# Reading a nanobody interface on a bacterial acylphosphatase, one swap at a time

## The two partners

The target was an acylphosphatase from Gammaproteobacteria, a small enzyme that cleaves acyl phosphates; the chain shown may be one domain of a longer protein.

Target sequence: MNEQGPICYTGTVSGKVQGVFFRAEARENARRLGLTGWARNLRDGRVEFMVCGDRDPVETFVSWLHQGTPLSKVDEVRLTSAPYKQFSGFEILKDHD

The binder was a nanobody, a single antibody domain that usually grips its target through three loops: CDR1, CDR2 and CDR3.

Starting binder sequence: QVQLVESGGGLVQAGGSLRLSCAASRRIRNINYMAWFRQAPGKEREFVAKIFWILGSATYGDSVKGRFTISRDKGKNTVYLQMDSLKPEDTAVYYCAASTSLYGSNAEGDYDYWGQGTQVTVSS

The two are predicted to dock like this:
């Protein structure tokens, strides 16, 4: 039983998370889970993201963010609830400051 | 090895309350969910409640929604089940469980660690 409608979280991932396929795997996981949003690299070495969808798939995605890719080392994931927003898919965006 | 230890079970009159606790003997790496299940004699194990460890969001089985509250204390590696407005139908052995899998569900097969159970008996 789904207790809530769709939700969104935005946040950042710190550690060895750029140049290790992190964003590509995030997109693949999000698409497999039916989630929408985006991910992008920040100039300071973090990955920034927004993820939206049903609560259980979002929780699975958040769990994956803490695990990362085999080549990555995730030090911290910061999350903030965000108002729901409609995206057409999950995309990798241009790098951002 | 990690052990889950339940406590707080016992005998209570209908309409009463109990609070169950479940502590891990040491921190479980990559824990995603902790949950409570219960099993009455002659019945299959039933999902009661789960909590997403990272964010604390809770999900409840229909038979307990509104009466039971799951919570956790990450610093103590402990999950709690506050049981209010207890009914004789709540009589069962209550099991604590933990999952490290990425996908959480209400199915017992998705849980990797289990406690030994604590008896809750609700008398009319």
């Amino acid at each position: 039983m789904n207790e809530q409608g769709p939700i969104c979280y935005t946040g950042t991932v710190s550690g060895k998370v750029q140049g290790v396929f992190f964003r590509a795997e995030a997109r693949e996981n999000a698409r497999r889970l039916g989630l929408t949003g985006w991910a992008r690299n920040l100039r300071d070495g973090r990955v920034e993201f927004m993820v939206c969808g049903d609560r259980d798939p979002v929780e699975t995605f958040v769990s994956w963010l803490h695990q990362g890719t085999p080549l990555s080392k995730v030090d911290e994931v910061r999350l903030t609830s965000a108002p729901y927003k409609q995206f057409s898919g999950f995309e990798i965006l241009k790098d951002h400051d | 090895q990690v052990q889950l230890v339940e406590s707080g079970g016992g005998l209570v009159q209908a309409g009463g309350s109990l609070r169950l606790s479940c502590a891990a003997s040491r921190r479980i790496r990559n824990i995603n969910y902790m949950a409570w299940f219960r099993q009455a004699p002659g019945k299959e194990r039933e999902f009661v409640a789960k909590i997403f460890w990272i964010l604390g969001s809770a999900t409840y089985g229909d038979s307990v929604k509104g009466r039971f509250t799951i919570s956790r204390d990450k610093g103590k590696n402990t999950v709690y089940l506050q049981m209010d407005s207890l009914k004789p139908e709540d009589t069962a052995v209550y099991y604590c469980a933990a999952s490290t899998s990425l996908y959480g569900s209400n199915a017992e097969g998705d849980y990797d660690y289990w406690g030994q159970g604590t008896q809750v008996t609700v008398s009319s």

Residues were numbered straight along each chain, not by an antibody scheme. The structures were computed, and so were the binding changes, which reflect how a structure prediction model rated each variant's interface; nothing here was measured.

The starting design had no dependable placement on the target. The model gave it a position, but not one firm enough to say which residues touched. Its loops still offered clues: CDR2 carried a greasy stretch, Phe52 to Leu55, and CDR3 held Leu102 and Tyr103 beside a flexible glycine, Gly104.

Each trial made one swap in the working design, the best version so far. A swap was carried forward only if it ranked better.

## The second loop: positions 55 and 52

Trial 1 was L55F, in CDR2. Leu55 was a mid-sized hydrophobic residue whose contacts could not be read in the uncertain starting placement. The swap ranked worse, and the working design stayed as it was. Phe55 had no dependable contacts either, so the contacts did not explain the drop; the greater bulk of the ring may have mattered.

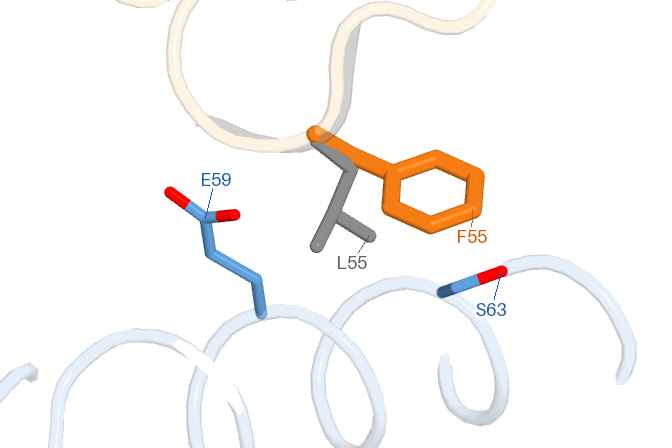
Close-up of L55F, with the old binder laid onto the new pose: old side chain gray, new one orange, and the target's Glu59 and Ser63 blue. Dashes in these pictures mark polar contacts in a single prediction; the discussion ignores those that don't recur across predictions.

Trial 2 moved to Phe52, also in CDR2, with F52E. This exchanged a large aromatic side chain, again without readable contacts, for a negatively charged one. Predicted affinity was lower, and the swap was dropped. The placement remained unclear, but losing the hydrophobic ring for a charge was a plausible cause.

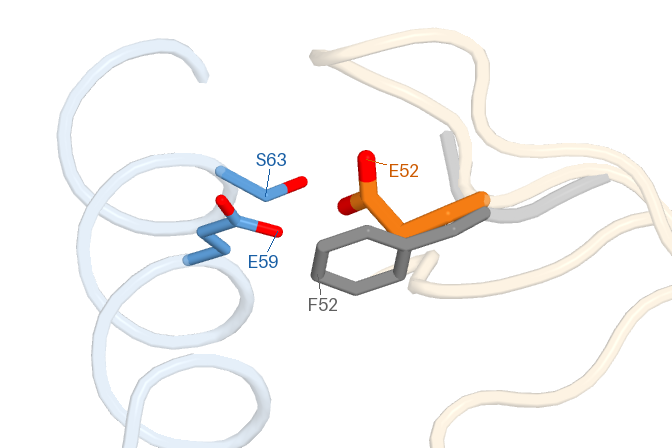
Close-up of F52E, with the old binder laid onto the new pose and the target's Glu59 and Ser63 drawn.

Trial 3 tried F52V at the same place, keeping a hydrophobic side chain but making it much smaller. Nothing more was known about what Phe52 touched. The calculation disfavored the swap, and Phe52 was retained. Val52 had no reliable contacts, so lost size could only be suggested as the reason.

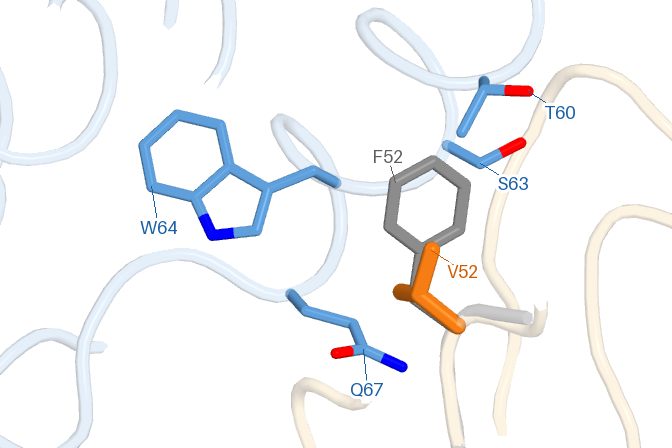
Close-up of F52V, with the old binder laid onto the new pose and the target's Thr60, Ser63, Trp64 and Gln67 drawn.

Trial 4 was F52Y, the mildest change yet at this position: the aromatic ring stayed and gained a hydroxyl group. The contacts of Phe52 were still unresolved. Computed binding went down, and the working design did not change. Tyr52 settled into no clear position, but the added polar group may have been unwelcome.

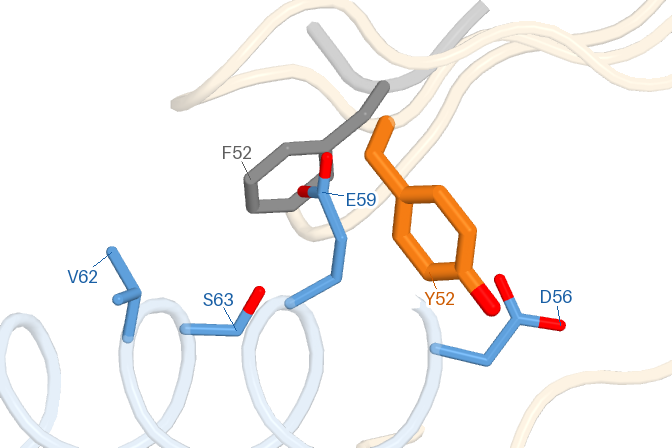
Close-up of F52Y, with the target's Asp56, Glu59, Val62 and Ser63 drawn.

## The third and first loops: positions 102, 33 and 104

Trial 5 turned to CDR3 with L102W, replacing a leucine of unknown contacts with the largest natural side chain. The variant ranked worse and was set aside. Trp102 had no trustworthy contacts to examine, leaving its extra bulk as a possible but unproven reason.

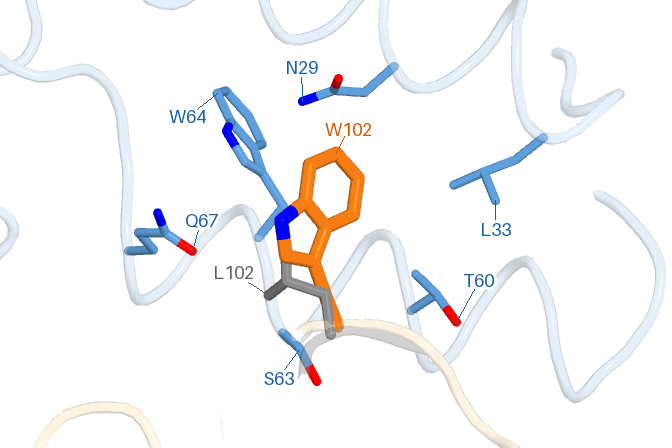
Close-up of L102W, with the target's Asn29, Leu33, Thr60, Ser63, Trp64 and Gln67 drawn.

Trial 6 was Y33K, in CDR1. It replaced an aromatic residue, whose contacts were equally unclear, with a long, positively charged one. Predicted affinity was higher, and Lys33 was carried forward. Yet Lys33 held no lasting contact with the target, so the contacts did not show why it helped.

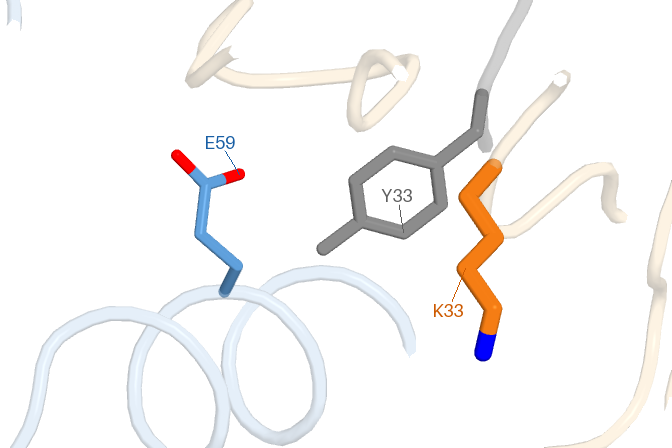
Close-up of Y33K, with the target's Glu59 drawn.

Trial 7 was G104P, in CDR3, made on the design carrying Lys33. Gly104 had no side chain and made no stable contact with the target. The swap was favored by the calculation, and Pro104 joined the working design. It rested against the target's Asp56 and Pro57. Proline probably helped by supplying a compact nonpolar surface where glycine had none.

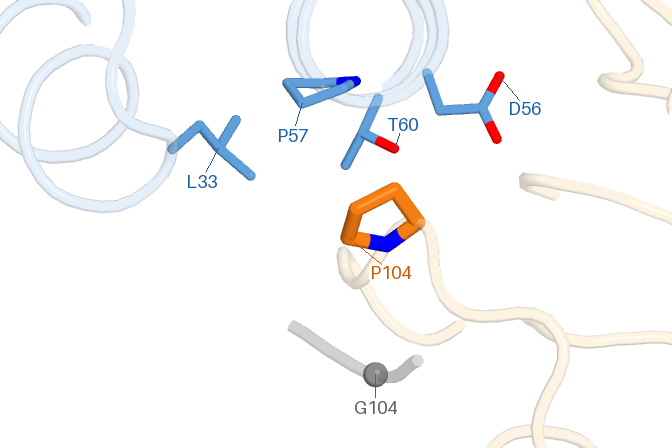
Close-up of G104P, with the old binder laid onto the new pose and the target's Leu33, Asp56, Pro57 and Thr60 drawn.

## The second loop again: positions 52 and 57

Trial 8 returned to Phe52 with F52S. In the working design, Phe52 now had readable contacts, lying against the target's Asp56 and Glu59. Serine was small and polar. The variant ranked far worse, and Phe52 stayed. The model no longer placed the binder with confidence, probably because serine could not replace the broad surface of the ring.

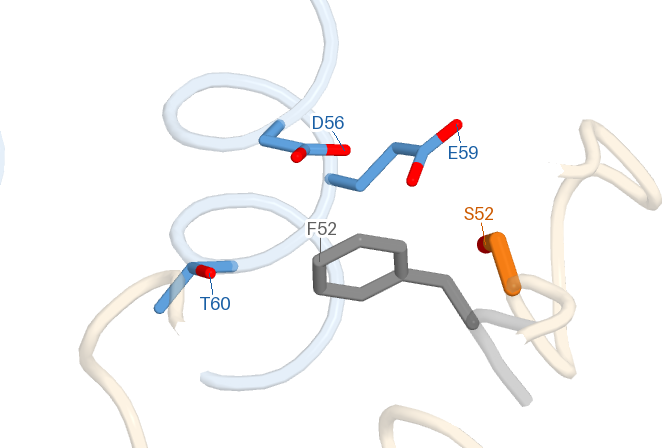
Close-up of F52S, with the target's Asp56, Glu59 and Thr60 drawn.

Trial 9 asked a finer question with F52L. Leucine was hydrophobic like Phe52, which still lay against the target's Asp56 and Glu59, but it had no ring. Computed binding went down by a large margin, and the swap was rejected. The dependable placement was lost again, suggesting that greasiness alone was not enough and that the aromatic ring mattered.

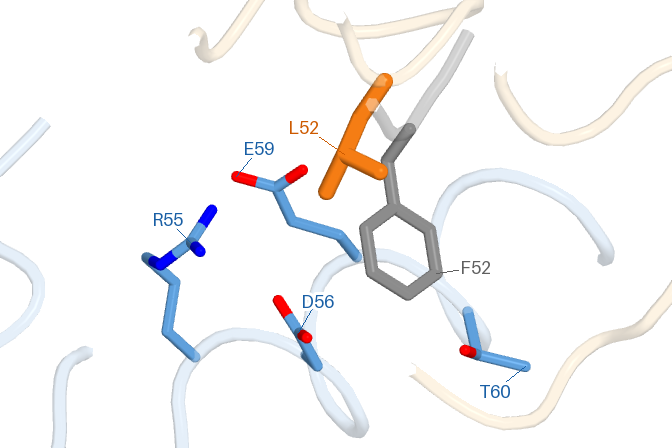
Close-up of F52L, with the target's Arg55, Asp56, Glu59 and Thr60 drawn.

Trial 10 was S57Q, farther along CDR2. Ser57 sat against the target's Arg55 and Glu59, and hydrogen-bonded to Glu59 through both its backbone and its side chain. Predicted affinity was far lower, so Ser57 remained. Gln57 kept the neighbors and the backbone hydrogen bond but lost the side-chain one. That loss, perhaps along with glutamine's greater length, was the likely cost.

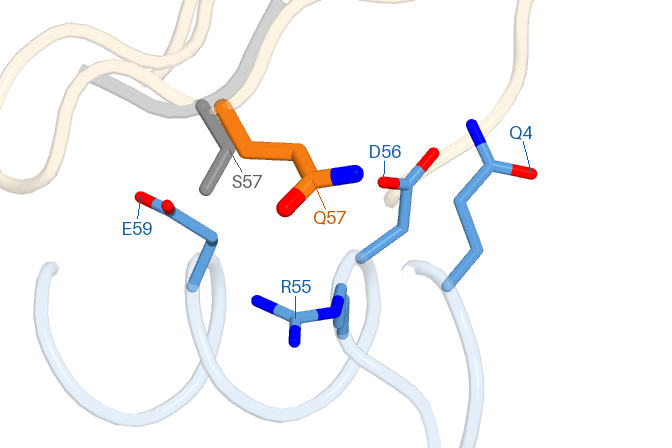
Close-up of S57Q, with the target's Gln4, Arg55, Asp56 and Glu59 drawn.

## Across the three loops: positions 32, 103 and 54

Trial 11 was N32W, in CDR1. Asn32 hydrogen-bonded to the target's Ser63 and lay against it. The calculation strongly disfavored the swap, and Asn32 was kept. With Trp32 the model could not settle on a placement. A small polar side chain had given way to a very large, mostly nonpolar one, which probably did not fit beside Ser63.

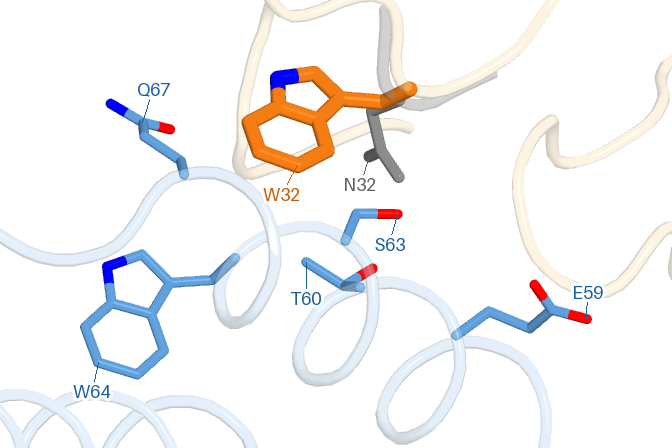
Close-up of N32W, with the target's Glu59, Thr60, Ser63, Trp64 and Gln67 drawn.

Trial 12 was Y103A, in CDR3, which cut a large aromatic side chain down to a methyl group. Tyr103 had made only slight contact with the target's Arg32 and Thr60. The variant ranked worse and was not adopted. Ala103 reached nothing steadily, and in CDR2 the binder's Leu55 lost its contact with the target's Leu79. Even a lightly touching ring may have contributed some surface.

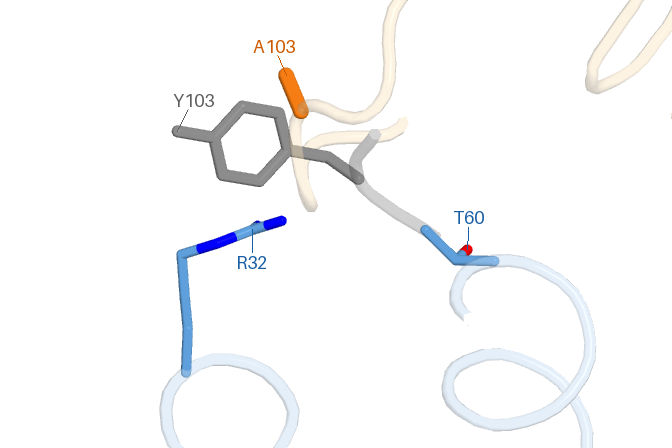
Close-up of Y103A, with the target's Arg32 and Thr60 drawn.

Trial 13 was I54Y, in CDR2. Ile54 was a branched hydrophobic residue resting against the target's Val62 and His66. The swap ranked far better, and Tyr54 entered the working design beside Lys33 and Pro104. Tyr54 contacted the target's Ser63 and His66, while the backbone of Leu55 gave up a hydrogen bond to Glu59. The likely gain was a larger aromatic surface, with some polar character, next to serine and histidine.

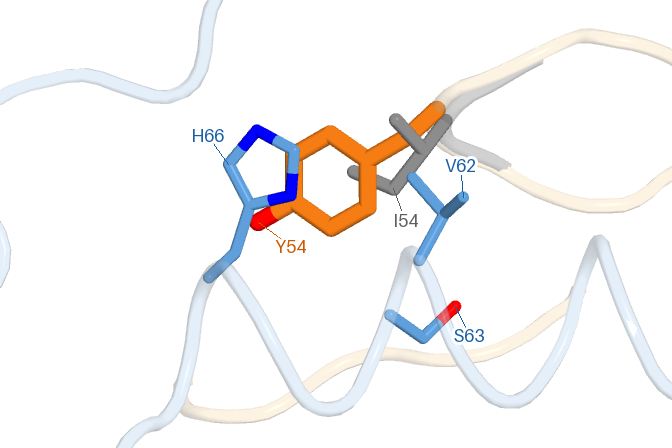
Close-up of I54Y, with the target's Val62, Ser63 and His66 drawn.

## The first and third loops: positions 32 and 104

Trial 14 went back to CDR1 with N32L, now in the presence of Tyr54. Asn32 still hydrogen-bonded to the target's Ser63 and lay against it; leucine was similar in size but nonpolar. Predicted affinity fell sharply, and Asn32 stayed. Leu32 leaned on Thr60 instead. Leu55 regained its backbone hydrogen bond to Glu59, but Pro104 lost its contact with Asp56. Leucine's inability to hydrogen-bond to Ser63 was the simplest explanation.

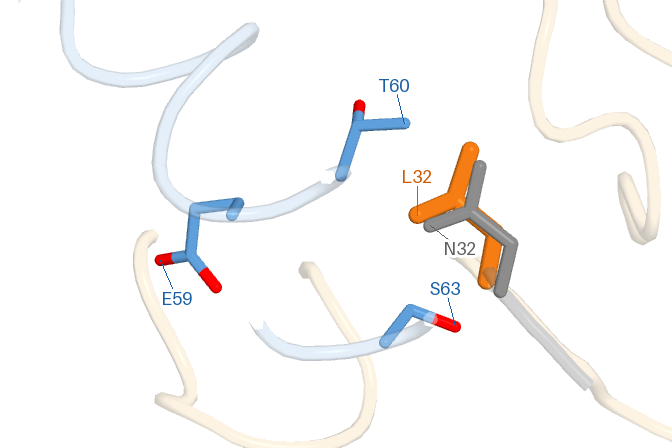
Close-up of N32L, with the target's Glu59, Thr60 and Ser63 drawn.

Trial 15 tested P104K, in CDR3. Pro104 was resting against the target's Asp56, and lysine brought a positive charge that might have been expected to suit that acidic neighbor. Instead, the variant ranked far worse, and Pro104 was retained. Lys104 found no stable partner, and the backbone of Leu102 lost its hydrogen bond to the target's Arg32. The likely problem was losing proline's compact nonpolar contact without gaining a charged one.

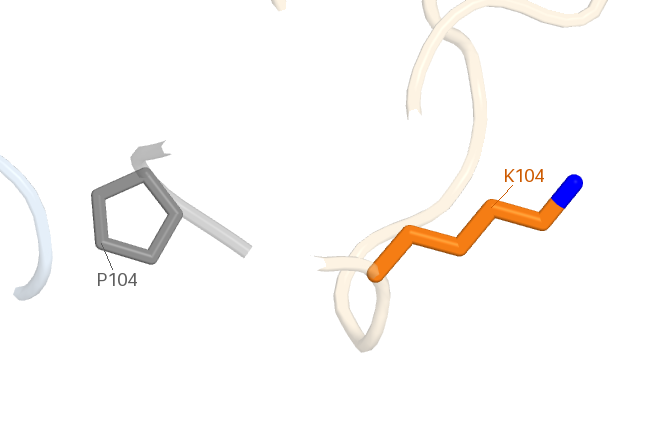
Close-up of P104K, with the old binder laid onto the new pose; no target residue was close enough to be drawn.

Trial 16 tried P104Q at the same position, replacing the proline beside Asp56 with a polar, uncharged side chain. Computed binding went down, and the swap was discarded. Gln104 stayed against Asp56 and even gained a hydrogen bond to the target's Thr60, but the Leu102 backbone again lost its hydrogen bond to Arg32. The new bond apparently did not repay what was lost.

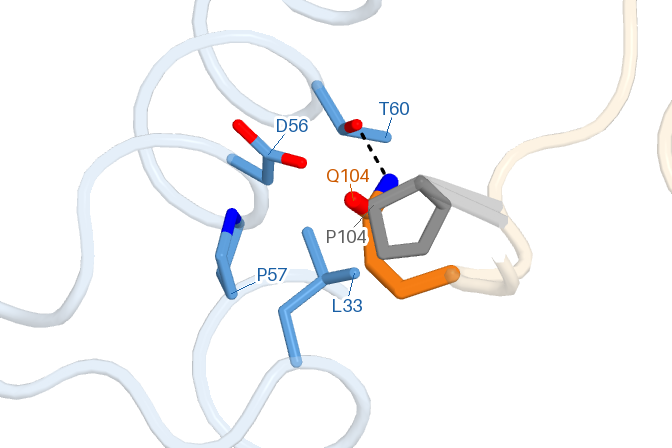
Close-up of P104Q, with the target's Leu33, Asp56, Pro57 and Thr60 drawn.

## Positions 56, 52 and 103

Trial 17 was G56H, in CDR2, putting a sizeable ring where glycine had only grazed the target's Glu59. The swap was disfavored by the calculation and went no further. His56 made the same faint contact with Glu59, so the contacts did not account for the result.

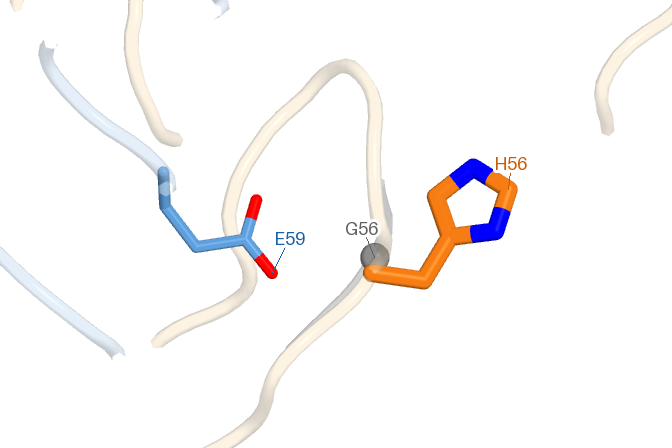
Close-up of G56H, with the target's Glu59 drawn.

Trial 18 was F52N, offering a hydrogen-bonding side chain in place of the ring that lay against the target's Asp56 and Glu59. The variant ranked worse, and Phe52 was kept. Asn52 did hydrogen-bond, to the backbone of Glu59 and to Ser63. Meanwhile, Ser57 lost its contacts with Arg55 and Glu59, along with its backbone hydrogen bond to Glu59. The new polar bonds probably did not make up for the missing aromatic surface.

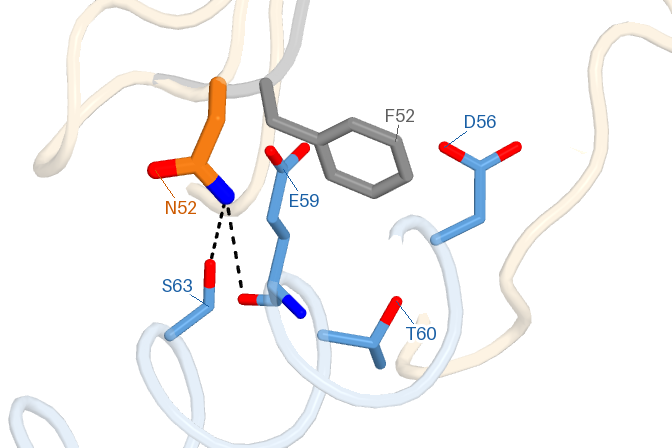
Close-up of F52N, with the target's Asp56, Glu59, Thr60 and Ser63 drawn.

Trial 19 was Y103H, in CDR3, exchanging one aromatic ring for a smaller, more polar one. Tyr103 still brushed only lightly against the target's Arg32 and Thr60. Predicted affinity was essentially unchanged, and Tyr103 stayed in the working design. His103 kept a slight contact with Thr60 alone. With so little contact to begin with, a modest change of ring may simply have had little effect.

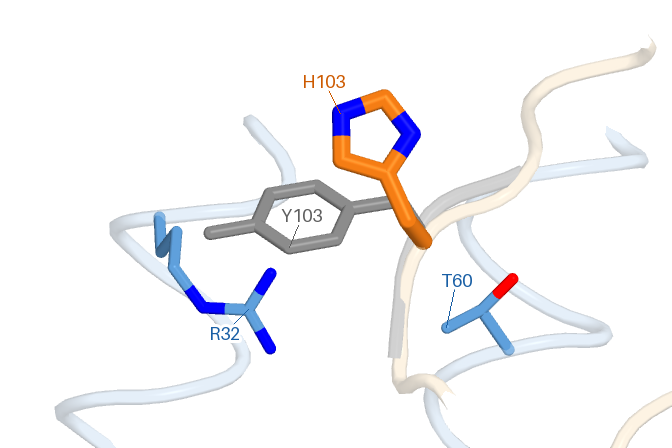
Close-up of Y103H, with the target's Arg32 and Thr60 drawn.

## The finished interface

The best design was the one reached at trial 13, carrying Y33K, G104P and I54Y. It ranked far better than the starting design, and the model placed it with confidence.

Final binder sequence: QVQLVESGGGLVQAGGSLRLSCAASRRIRNINKMAWFRQAPGKEREFVAKIFWYLGSATYGDSVKGRFTISRDKGKNTVYLQMDSLKPEDTAVYYCAASTSLYPSNAEGDYDYWGQGTQVTVSS

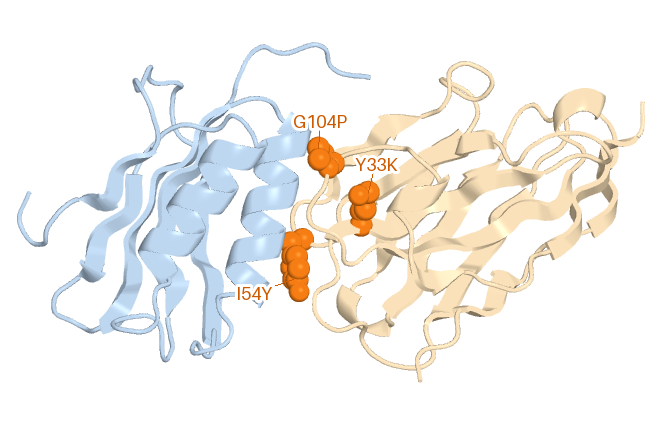
The whole final complex, with the target pale blue, the binder pale orange, and the side chains that differ from the start shown as orange spheres.

## What this target wanted from a binder

The predicted site was mostly helical, with the target's Arg55 to Gln67 at its center and Arg32 at one side. It mixed acidic residues, Asp56 and Glu59, with small polar ones and a few nonpolar patches.

CDR2 carried most of the interface. At position 52 the predictions favored phenylalanine over every alternative tried: acidic, small, aliphatic, polar, and even tyrosine. At 54 they favored tyrosine over isoleucine, beside Ser63 and His66. At 55 they favored leucine over phenylalanine; in the final model it nestled among Tyr9, Glu59, Val62 and Leu79. At 57 serine, small and able to hydrogen-bond to Glu59, was preferred to glutamine, and at 56 glycine was preferred to histidine. Lys50 formed a salt bridge with Asp56, though no trial tested it.

In CDR1, position 32 called for asparagine, which could hydrogen-bond to Ser63; large or purely nonpolar replacements did badly. Lysine was favored over tyrosine at 33, for reasons the contacts left open.

In CDR3, proline at 104 was favored over glycine, lysine and glutamine. Leucine at 102 was favored over tryptophan, and in the final model it touched Thr60 and Trp64. Position 103 tolerated tyrosine or histidine, but not alanine.

The predictions therefore advised against trimming the ring at 52, adding bulk at 32, 56 or 102, or trading a snug nonpolar contact for a new polar one. The last of these failed at both 52 and 104, even when new hydrogen bonds appeared. The evidence at 55 and 102 was weaker, because those swaps were tried only before the binder had a dependable placement.